# Editing a nanobody against a GIY-YIG domain protein

The target was a GIY-YIG domain-containing protein from Chloroflexota.

Target sequence: MTATGKPTGEHSGSLPDSSGTYGLLLALPQSVQLRIGALGECRFETGWYVYLGSALGPGGLSARVGRHIGAQGRMHWHIDYLTRVAEVVRVGWRVGVERRECGWAQAVGGWPGARLALARFGASDCRCDTHLWTFSEQPDLARLPGAIALLDLAEPLP

Starting nanobody: QVQLQESGGGLVQAGGSLRLSCAASGRTDGIFKMAWFRQTPGKEREFVAAIRWIAGTTLYADSVKGRLTISRGNAKNTVSLQMNVLKPDDTAVYYCAARAFIDGEIKVYWGQGTQVTVSS

Predicted structure:
Amino acid sequence: MTATGKPTGEHSGSLPDSSGTYGLLLALPQSVQLRIGALGECRFETGWYVYLGSALGPGGLSARVGRHIGAQGRMHWHIDYLTRVAEVVRVGWRVGVERRECGWAQAVGGWPGARLALARFGASDCRCDTHLWTFSEQPDLARLPGAIALLDLAEPLP
Amino acid sequence: QVQLQESGGGLVQAGGSLRLSCAASGRTDGIFKMAWFRQTPGKEREFVAAIRWIAGTTLYADSVKGRLTISRGNAKNTVSLQMNVLKPDDTAVYYCAARAFIDGEIKVYWGQGTQVTVSS
């Protein structure tokens, strides 16, 4: 559990194969316009994004989050379009079969500086306003509700 | 497993240029960052340049800014290091590194290195 430091922390981290709920912190280095399935043409401003999702399928958290980090393969979910141009820099996650992503999306929407990035993004199976929030300043995924594990991909090089 | 192979090293006169290349093979779909490091005998490896795989954002050591440029190569799963206005102090073994998310873990892979020698 190193918070930030570096000399003590190794760069390694792991996610389990278990089912769970996760949040992605994404960095978008320049504004883009994307066509996202049924949502159509969507504009994304430079900045920080937080996406909430669940990993209830085969391979659980490891497989689902790995797909987002690698950002390769076919387009399937709304988030797949964004990860092609934005970089996942941190993941927050919690094991369990309960779908918490809607509650997490509501919580993130209440964070300082949160703005709705795109209505109904990632929310086709629920009534949430969105599962994608945008920020001008880097938000802190540690604020996600409950006992959260964190994986940092933006750590210094060895 | 990810395998990295550097190429393009060699002997060059001061003020000259070289282009290094690094090809990744194996389980490359998990790579999210690639970098160049260099090492002279008796010293620790030092950071040279890095590129975030998806976003394309780059970072450079102060000692090489303006002279060395990291970019994604034309071939799939490659990165390049364009080295201009080379100095004798740039003489080193240059190593390619990759950070990848594989099997639930973040892993670091290293190439074997390629020698760059800059003569006065």

The site included target residues G13 to L15, the partly helical stretch from S62 to Q72, T83 to V89 with nearby P29, and the tail from L151 to P158. Numbering runs sequentially along each chain, without an antibody scheme. Nothing was measured: all structures and binding effects were computational predictions. Each variant was made from, and compared with, the incumbent, the best design so far.

## F101->R

F101->R, in CDR3, was expected to hurt greatly. The phenylalanine had rested against target L15, G66 and I69, whereas the arginine variant could not be placed reliably. A charged group was probably a poor match for this nonpolar patch.

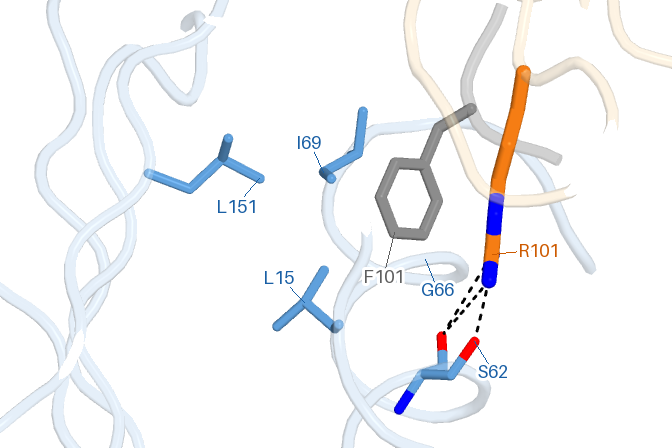
F101->R, with the old side chain gray, the new one orange, and target L15, S62, G66, I69 and L151 blue. Dashes in these pictures mark polar contacts in a single prediction; the text counts only contacts that most of the models share.

## I106->M

I106->M, also in CDR3, made binding less likely, by the model. Methionine kept the backbone hydrogen bond to target G13 and the packing against target L153, but lost target L151 as the binder shifted. A branched side chain may have fitted the two leucines better.

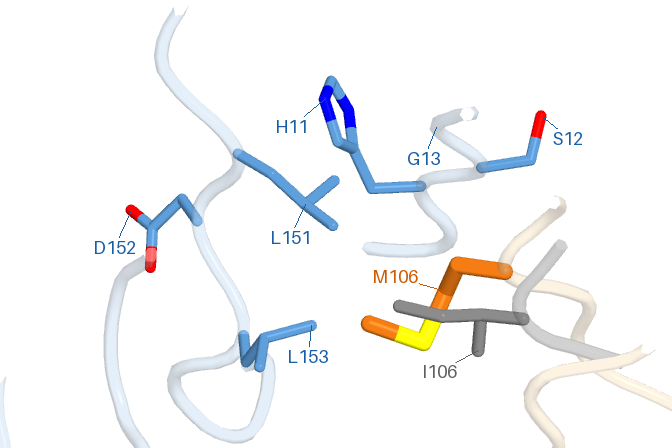
I106->M beside target G13, L151 and L153.

## F32->S

F32->S, in CDR1, was expected to make little difference and was not kept. The ring had lain against target I69, while serine only grazed I69 and G70. The binder moved, bringing its A97 and V108 against target L157, which may have offset the loss.

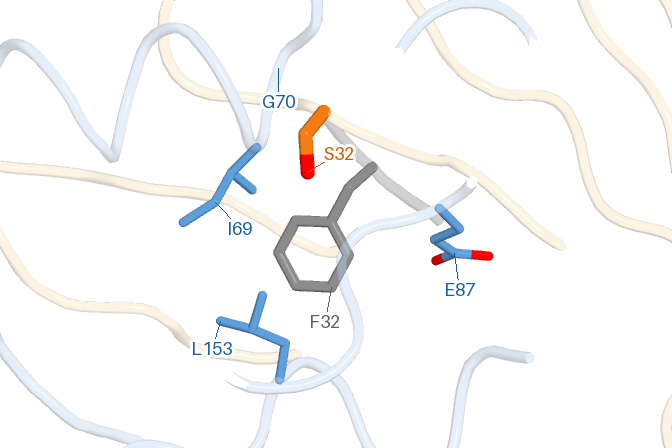
F32->S near target I69, G70, E87 and L153.

## F32->L

With F32->L, the model found the nanobody less likely to bind. The pose changed, though leucine still met target I69. These contacts did not explain why leucine fared worse than serine.

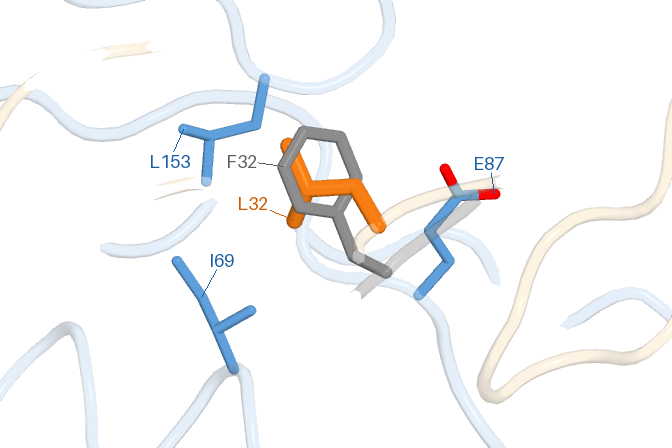
F32->L near target I69, E87 and L153.

## T57->I

T57->I, in CDR2, was expected to help, and this variant became the incumbent. Threonine had only brushed target P29. Isoleucine settled against both P29 and A86 of the target, and in the adjusted pose binder A55 reached target V85. Exchanging a hydroxyl for more hydrocarbon probably suited these nonpolar neighbours.

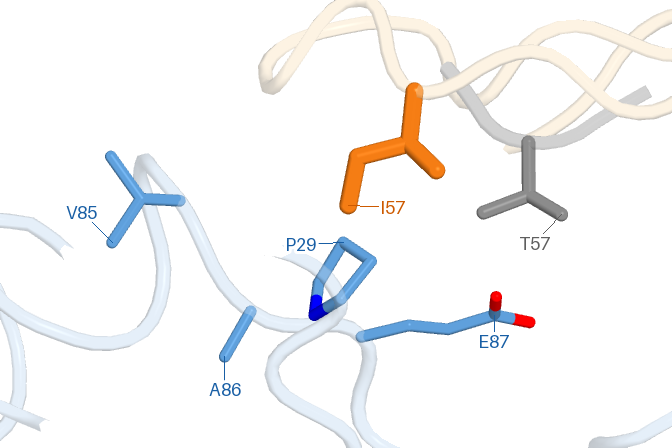
T57->I with target P29, V85, A86 and E87.

## F32->N

F32->N left the nanobody far less likely to bind, by the model. Phenylalanine had contacted target I69, and with asparagine no dependable pose emerged. Since serine had been tolerated in the starting design and leucine had not, polarity alone could not account for this position.

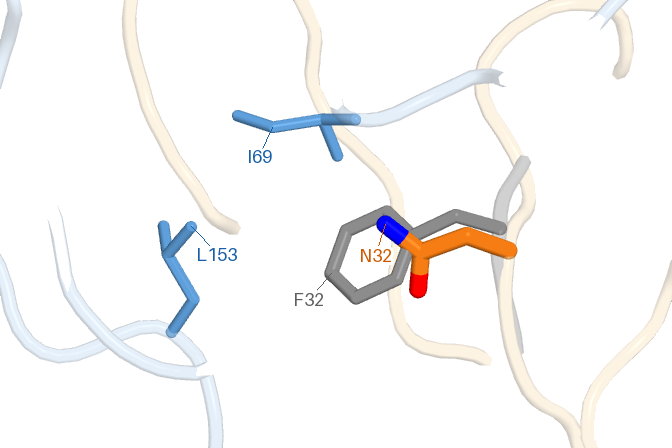
F32->N beside target I69 and L153.

## V108->N

V108->N, in CDR3, was expected neither to help nor to hurt, and the incumbent stood. Valine had no consistent target contact in that design, and asparagine just skimmed target L157, so there was apparently little to gain or lose.

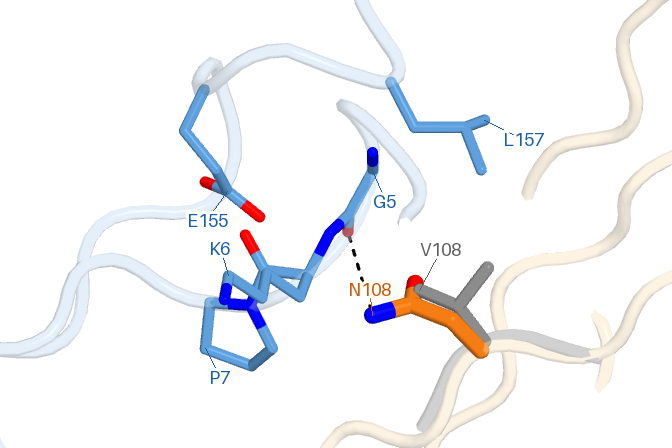
V108->N with target G5, K6, P7, E155 and L157.

## I54->Y and I106->L

Together, I54->Y and I106->L left binding about as likely, by the model, and neither was kept. In CDR2, position 54 exchanged target A71 and R84 for G70 and Q72, hydrogen bonding to the latter. Binder L106 retained target L151 and L153 and made backbone hydrogen bonds with target S12 and G13.

As the pose moved, binder R99 bonded to target S12, and binder V108 engaged target E10 and L157, while binder A55 left target V85. The added hydrogen bonds brought no net predicted gain, and the two edits could not be judged separately.

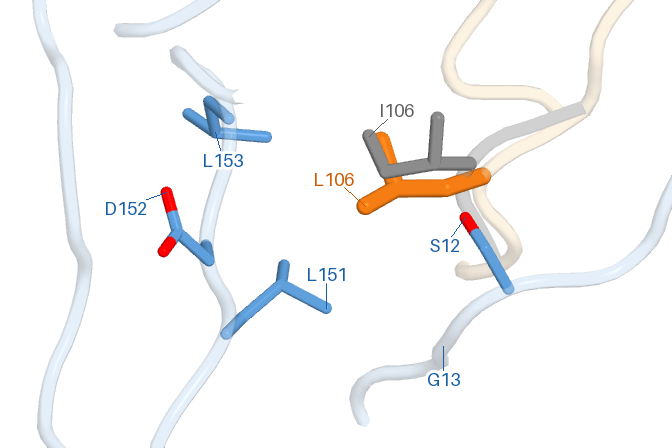
I106->L, with the old binder laid onto the new pose, near target S12, G13, L151 and L153.

## K33->A and I54->L

The pair K33->A and I54->L was expected to help, and both joined T57->I in the incumbent. In CDR1, lysine had formed a salt bridge with target E87, whereas alanine made no lasting contact. Position 54 went from target A71 and R84 to T83 and R84, and binder R52 gained a hydrogen bond to the backbone of target L153. The lysine's salt bridge was thus dispensable in this combination, although neither edit could be credited alone.

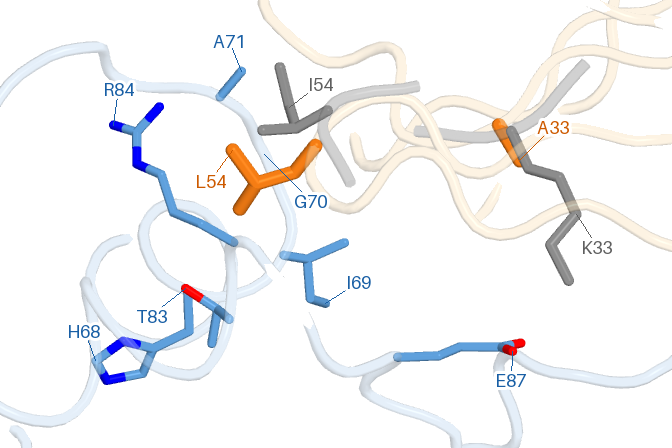
K33->A and I54->L with target A71, T83, R84 and E87.

## F101->P

By the model, F101->P made binding far less likely. The ring had touched target L15, S62, G66, I69 and L151, and the proline variant had no trustworthy placement. Proline offers much less reach and restricts the backbone, so it may have both uncovered the patch and distorted CDR3.

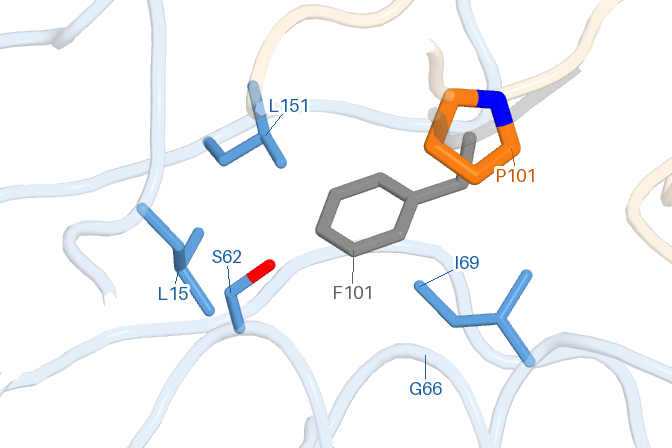
F101->P, laid onto the earlier design's pose, with target L15, S62, G66, I69 and L151.

## L54->F and I57->N

Combining L54->F with I57->N was expected to hurt. Phenylalanine kept target R84 but traded T83 for G70 and A71. Asparagine kept target P29 and hydrogen bonded to E87, but gave up packing on A86 and E87. Binder A55 moved from target V85 to P29, A86 and E87, and binder F101 lost target S62. The new hydrogen bond apparently did not repay the disturbed packing, though either edit could have been responsible.

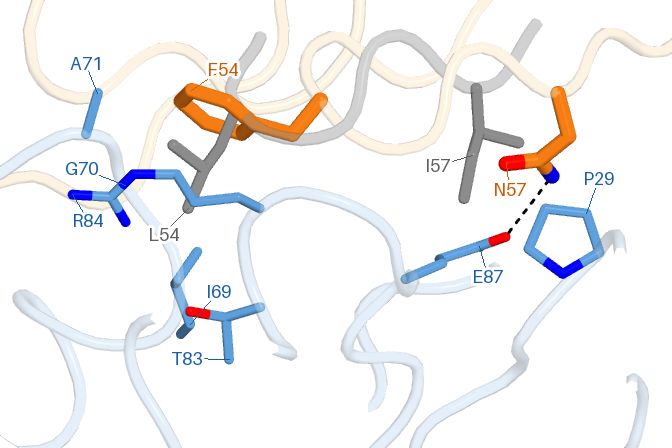
L54->F and I57->N among target P29, G70, A71, T83, R84 and E87.

## G104->Y and I106->L

The variant carrying G104->Y and I106->L was far less likely to bind, by the model. Binder G104 had used its backbone to hydrogen bond with target L15 and S62, and I106 had lain against target L151 and L153. Afterwards the binder could not be positioned with confidence. Because I106->L had appeared in a neutral pair, suspicion fell on tyrosine, which may have blocked the close approach that glycine allows.

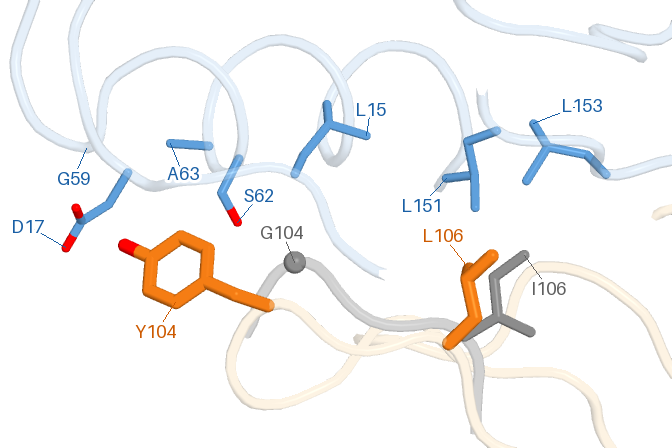
G104->Y and I106->L, laid onto the earlier design's pose, near target L15, S62, L151 and L153.

## W53->L

W53->L, in CDR2, made binding more likely, by the model, and was carried forward. Tryptophan had made no steady contact, and leucine only grazed target A71, but neighbouring binder L54 gained packing against target G70. The benefit may have been indirect, with a smaller side chain letting the loop settle.

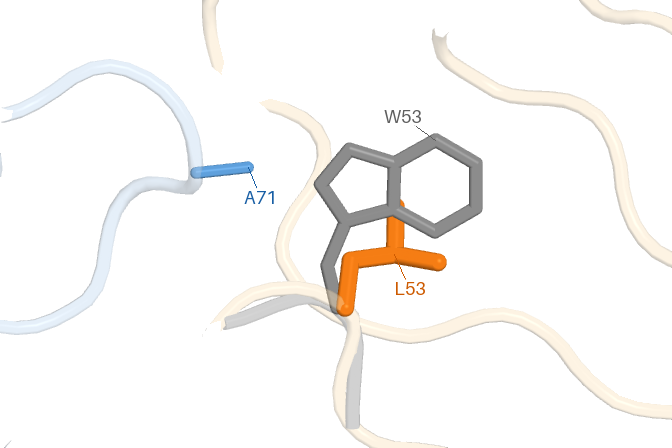
W53->L beside target A71.

## R52->Q

R52->Q, in CDR2, was expected to hurt severely. Arginine had packed against target E87, formed a salt bridge with it, and hydrogen bonded to the backbones of target V88 and L153. Glutamine preserved only the packing. Being shorter and neutral, it presumably could not tie these segments together.

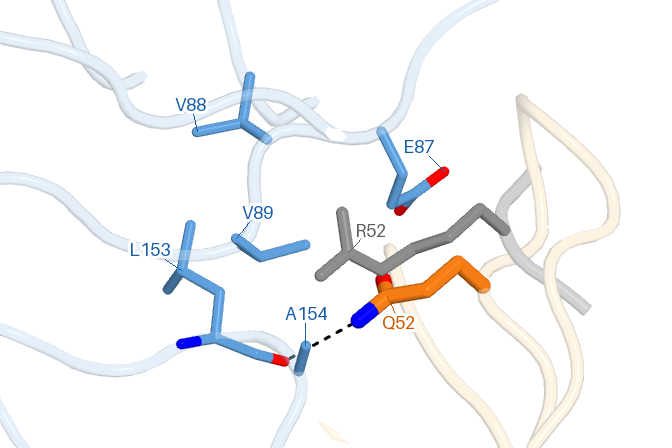
R52->Q with target E87, V88 and L153.

## R52->M

With R52->M, binding was far less likely, by the model. Methionine lay against target E87 and A154 but made none of arginine's polar bonds. The binder shifted: its L54, A55 and I57 lost target G70, V85 and A86, respectively, while its F32 and A55 found new contacts. Both replacements suggested that packing could not substitute for arginine's charge and hydrogen bond donors.

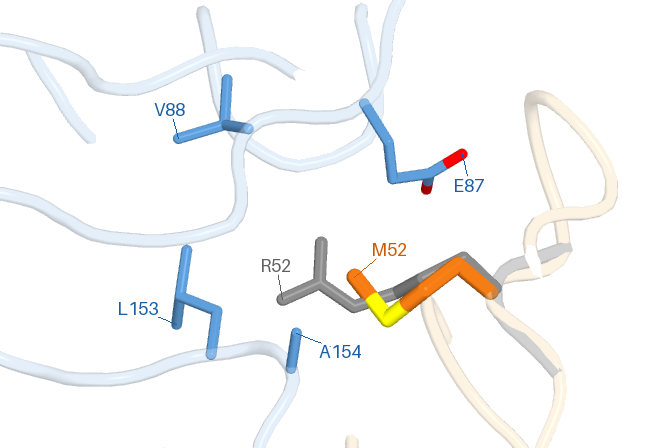
R52->M, with the old binder laid onto the new pose, near target E87, V88, L153 and A154.

## L54->F

On its own, L54->F was expected to hurt. Leucine had spanned target G70, A71, T83 and R84, while phenylalanine held only G70. Binder A55, I57 and F101 lost target V85, A86 and S62, respectively, although binder F32 and A55 gained other contacts. The rigid ring probably fitted less well between the two target segments.

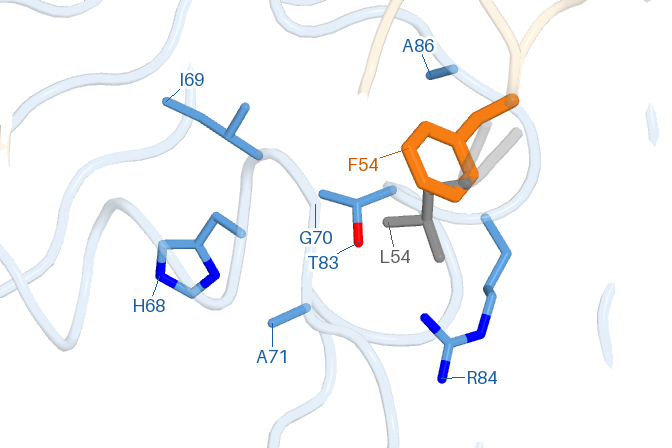
L54->F among target G70, A71, T83 and R84.

## L54->Y and F101->S

L54->Y with F101->S was expected to hurt greatly. Leucine had bridged target G70 and A71 to T83 and R84, and phenylalanine had covered target L15, S62, V65, G66, I69 and L151. No reliable pose remained. Losing F101 was the likelier cause, given its other replacements, but this pair did not isolate it.

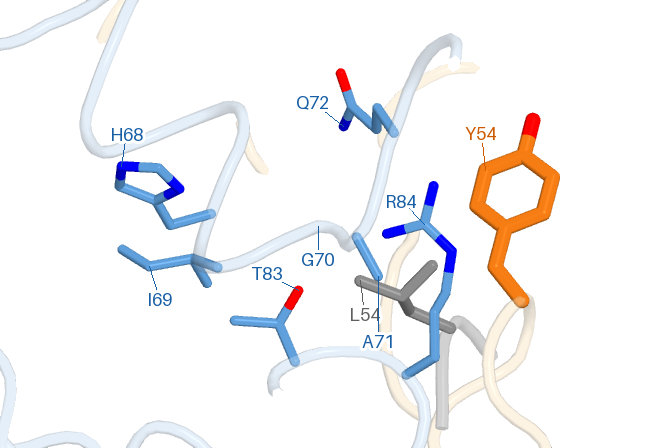
L54->Y with target G70, A71, Q72, T83 and R84.

## The final design

The best design was the incumbent carrying K33->A, W53->L, I54->L and T57->I. By the model, it was far more likely to bind than the start, and its interface was predicted with confidence.

Final nanobody: QVQLQESGGGLVQAGGSLRLSCAASGRTDGIFAMAWFRQTPGKEREFVAAIRLLAGITLYADSVKGRLTISRGNAKNTVSLQMNVLKPDDTAVYYCAARAFIDGEIKVYWGQGTQVTVSS

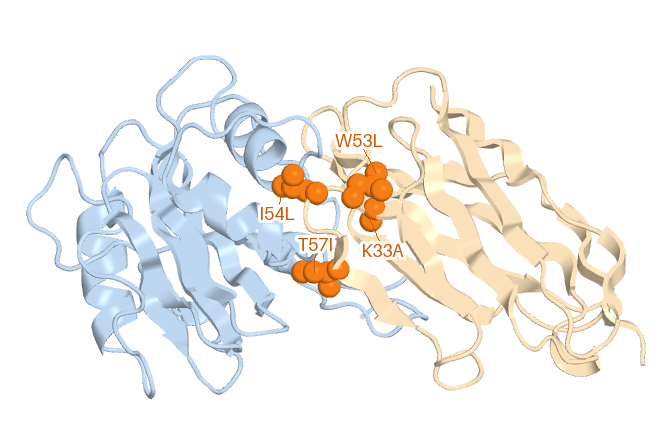
The final complex, with the target pale blue, the binder pale orange, and side chains that differ from the start as orange spheres.

## What this target wants from a binder

The predictions favored two anchors: phenylalanine at binder position 101, covering the largely nonpolar patch around target L15 and I69, and arginine at 52, pairing with target E87 and bonding to nearby backbone. Every variant that replaced either fared far worse. In CDR3 they also favored keeping G104, with its backbone hydrogen bonds, and a branched aliphatic residue at 106 against target L151 and L153.

In CDR2, the predictions favored medium-sized aliphatic side chains: leucine at 53 and 54, and isoleucine at 57. Binder position 108 tolerated asparagine, and the salt bridge from 33 could be given up alongside I54->L. The choices to avoid were phenylalanine at 54, methionine at 106, leucine or asparagine at 32, and probably a bulky side chain at 104.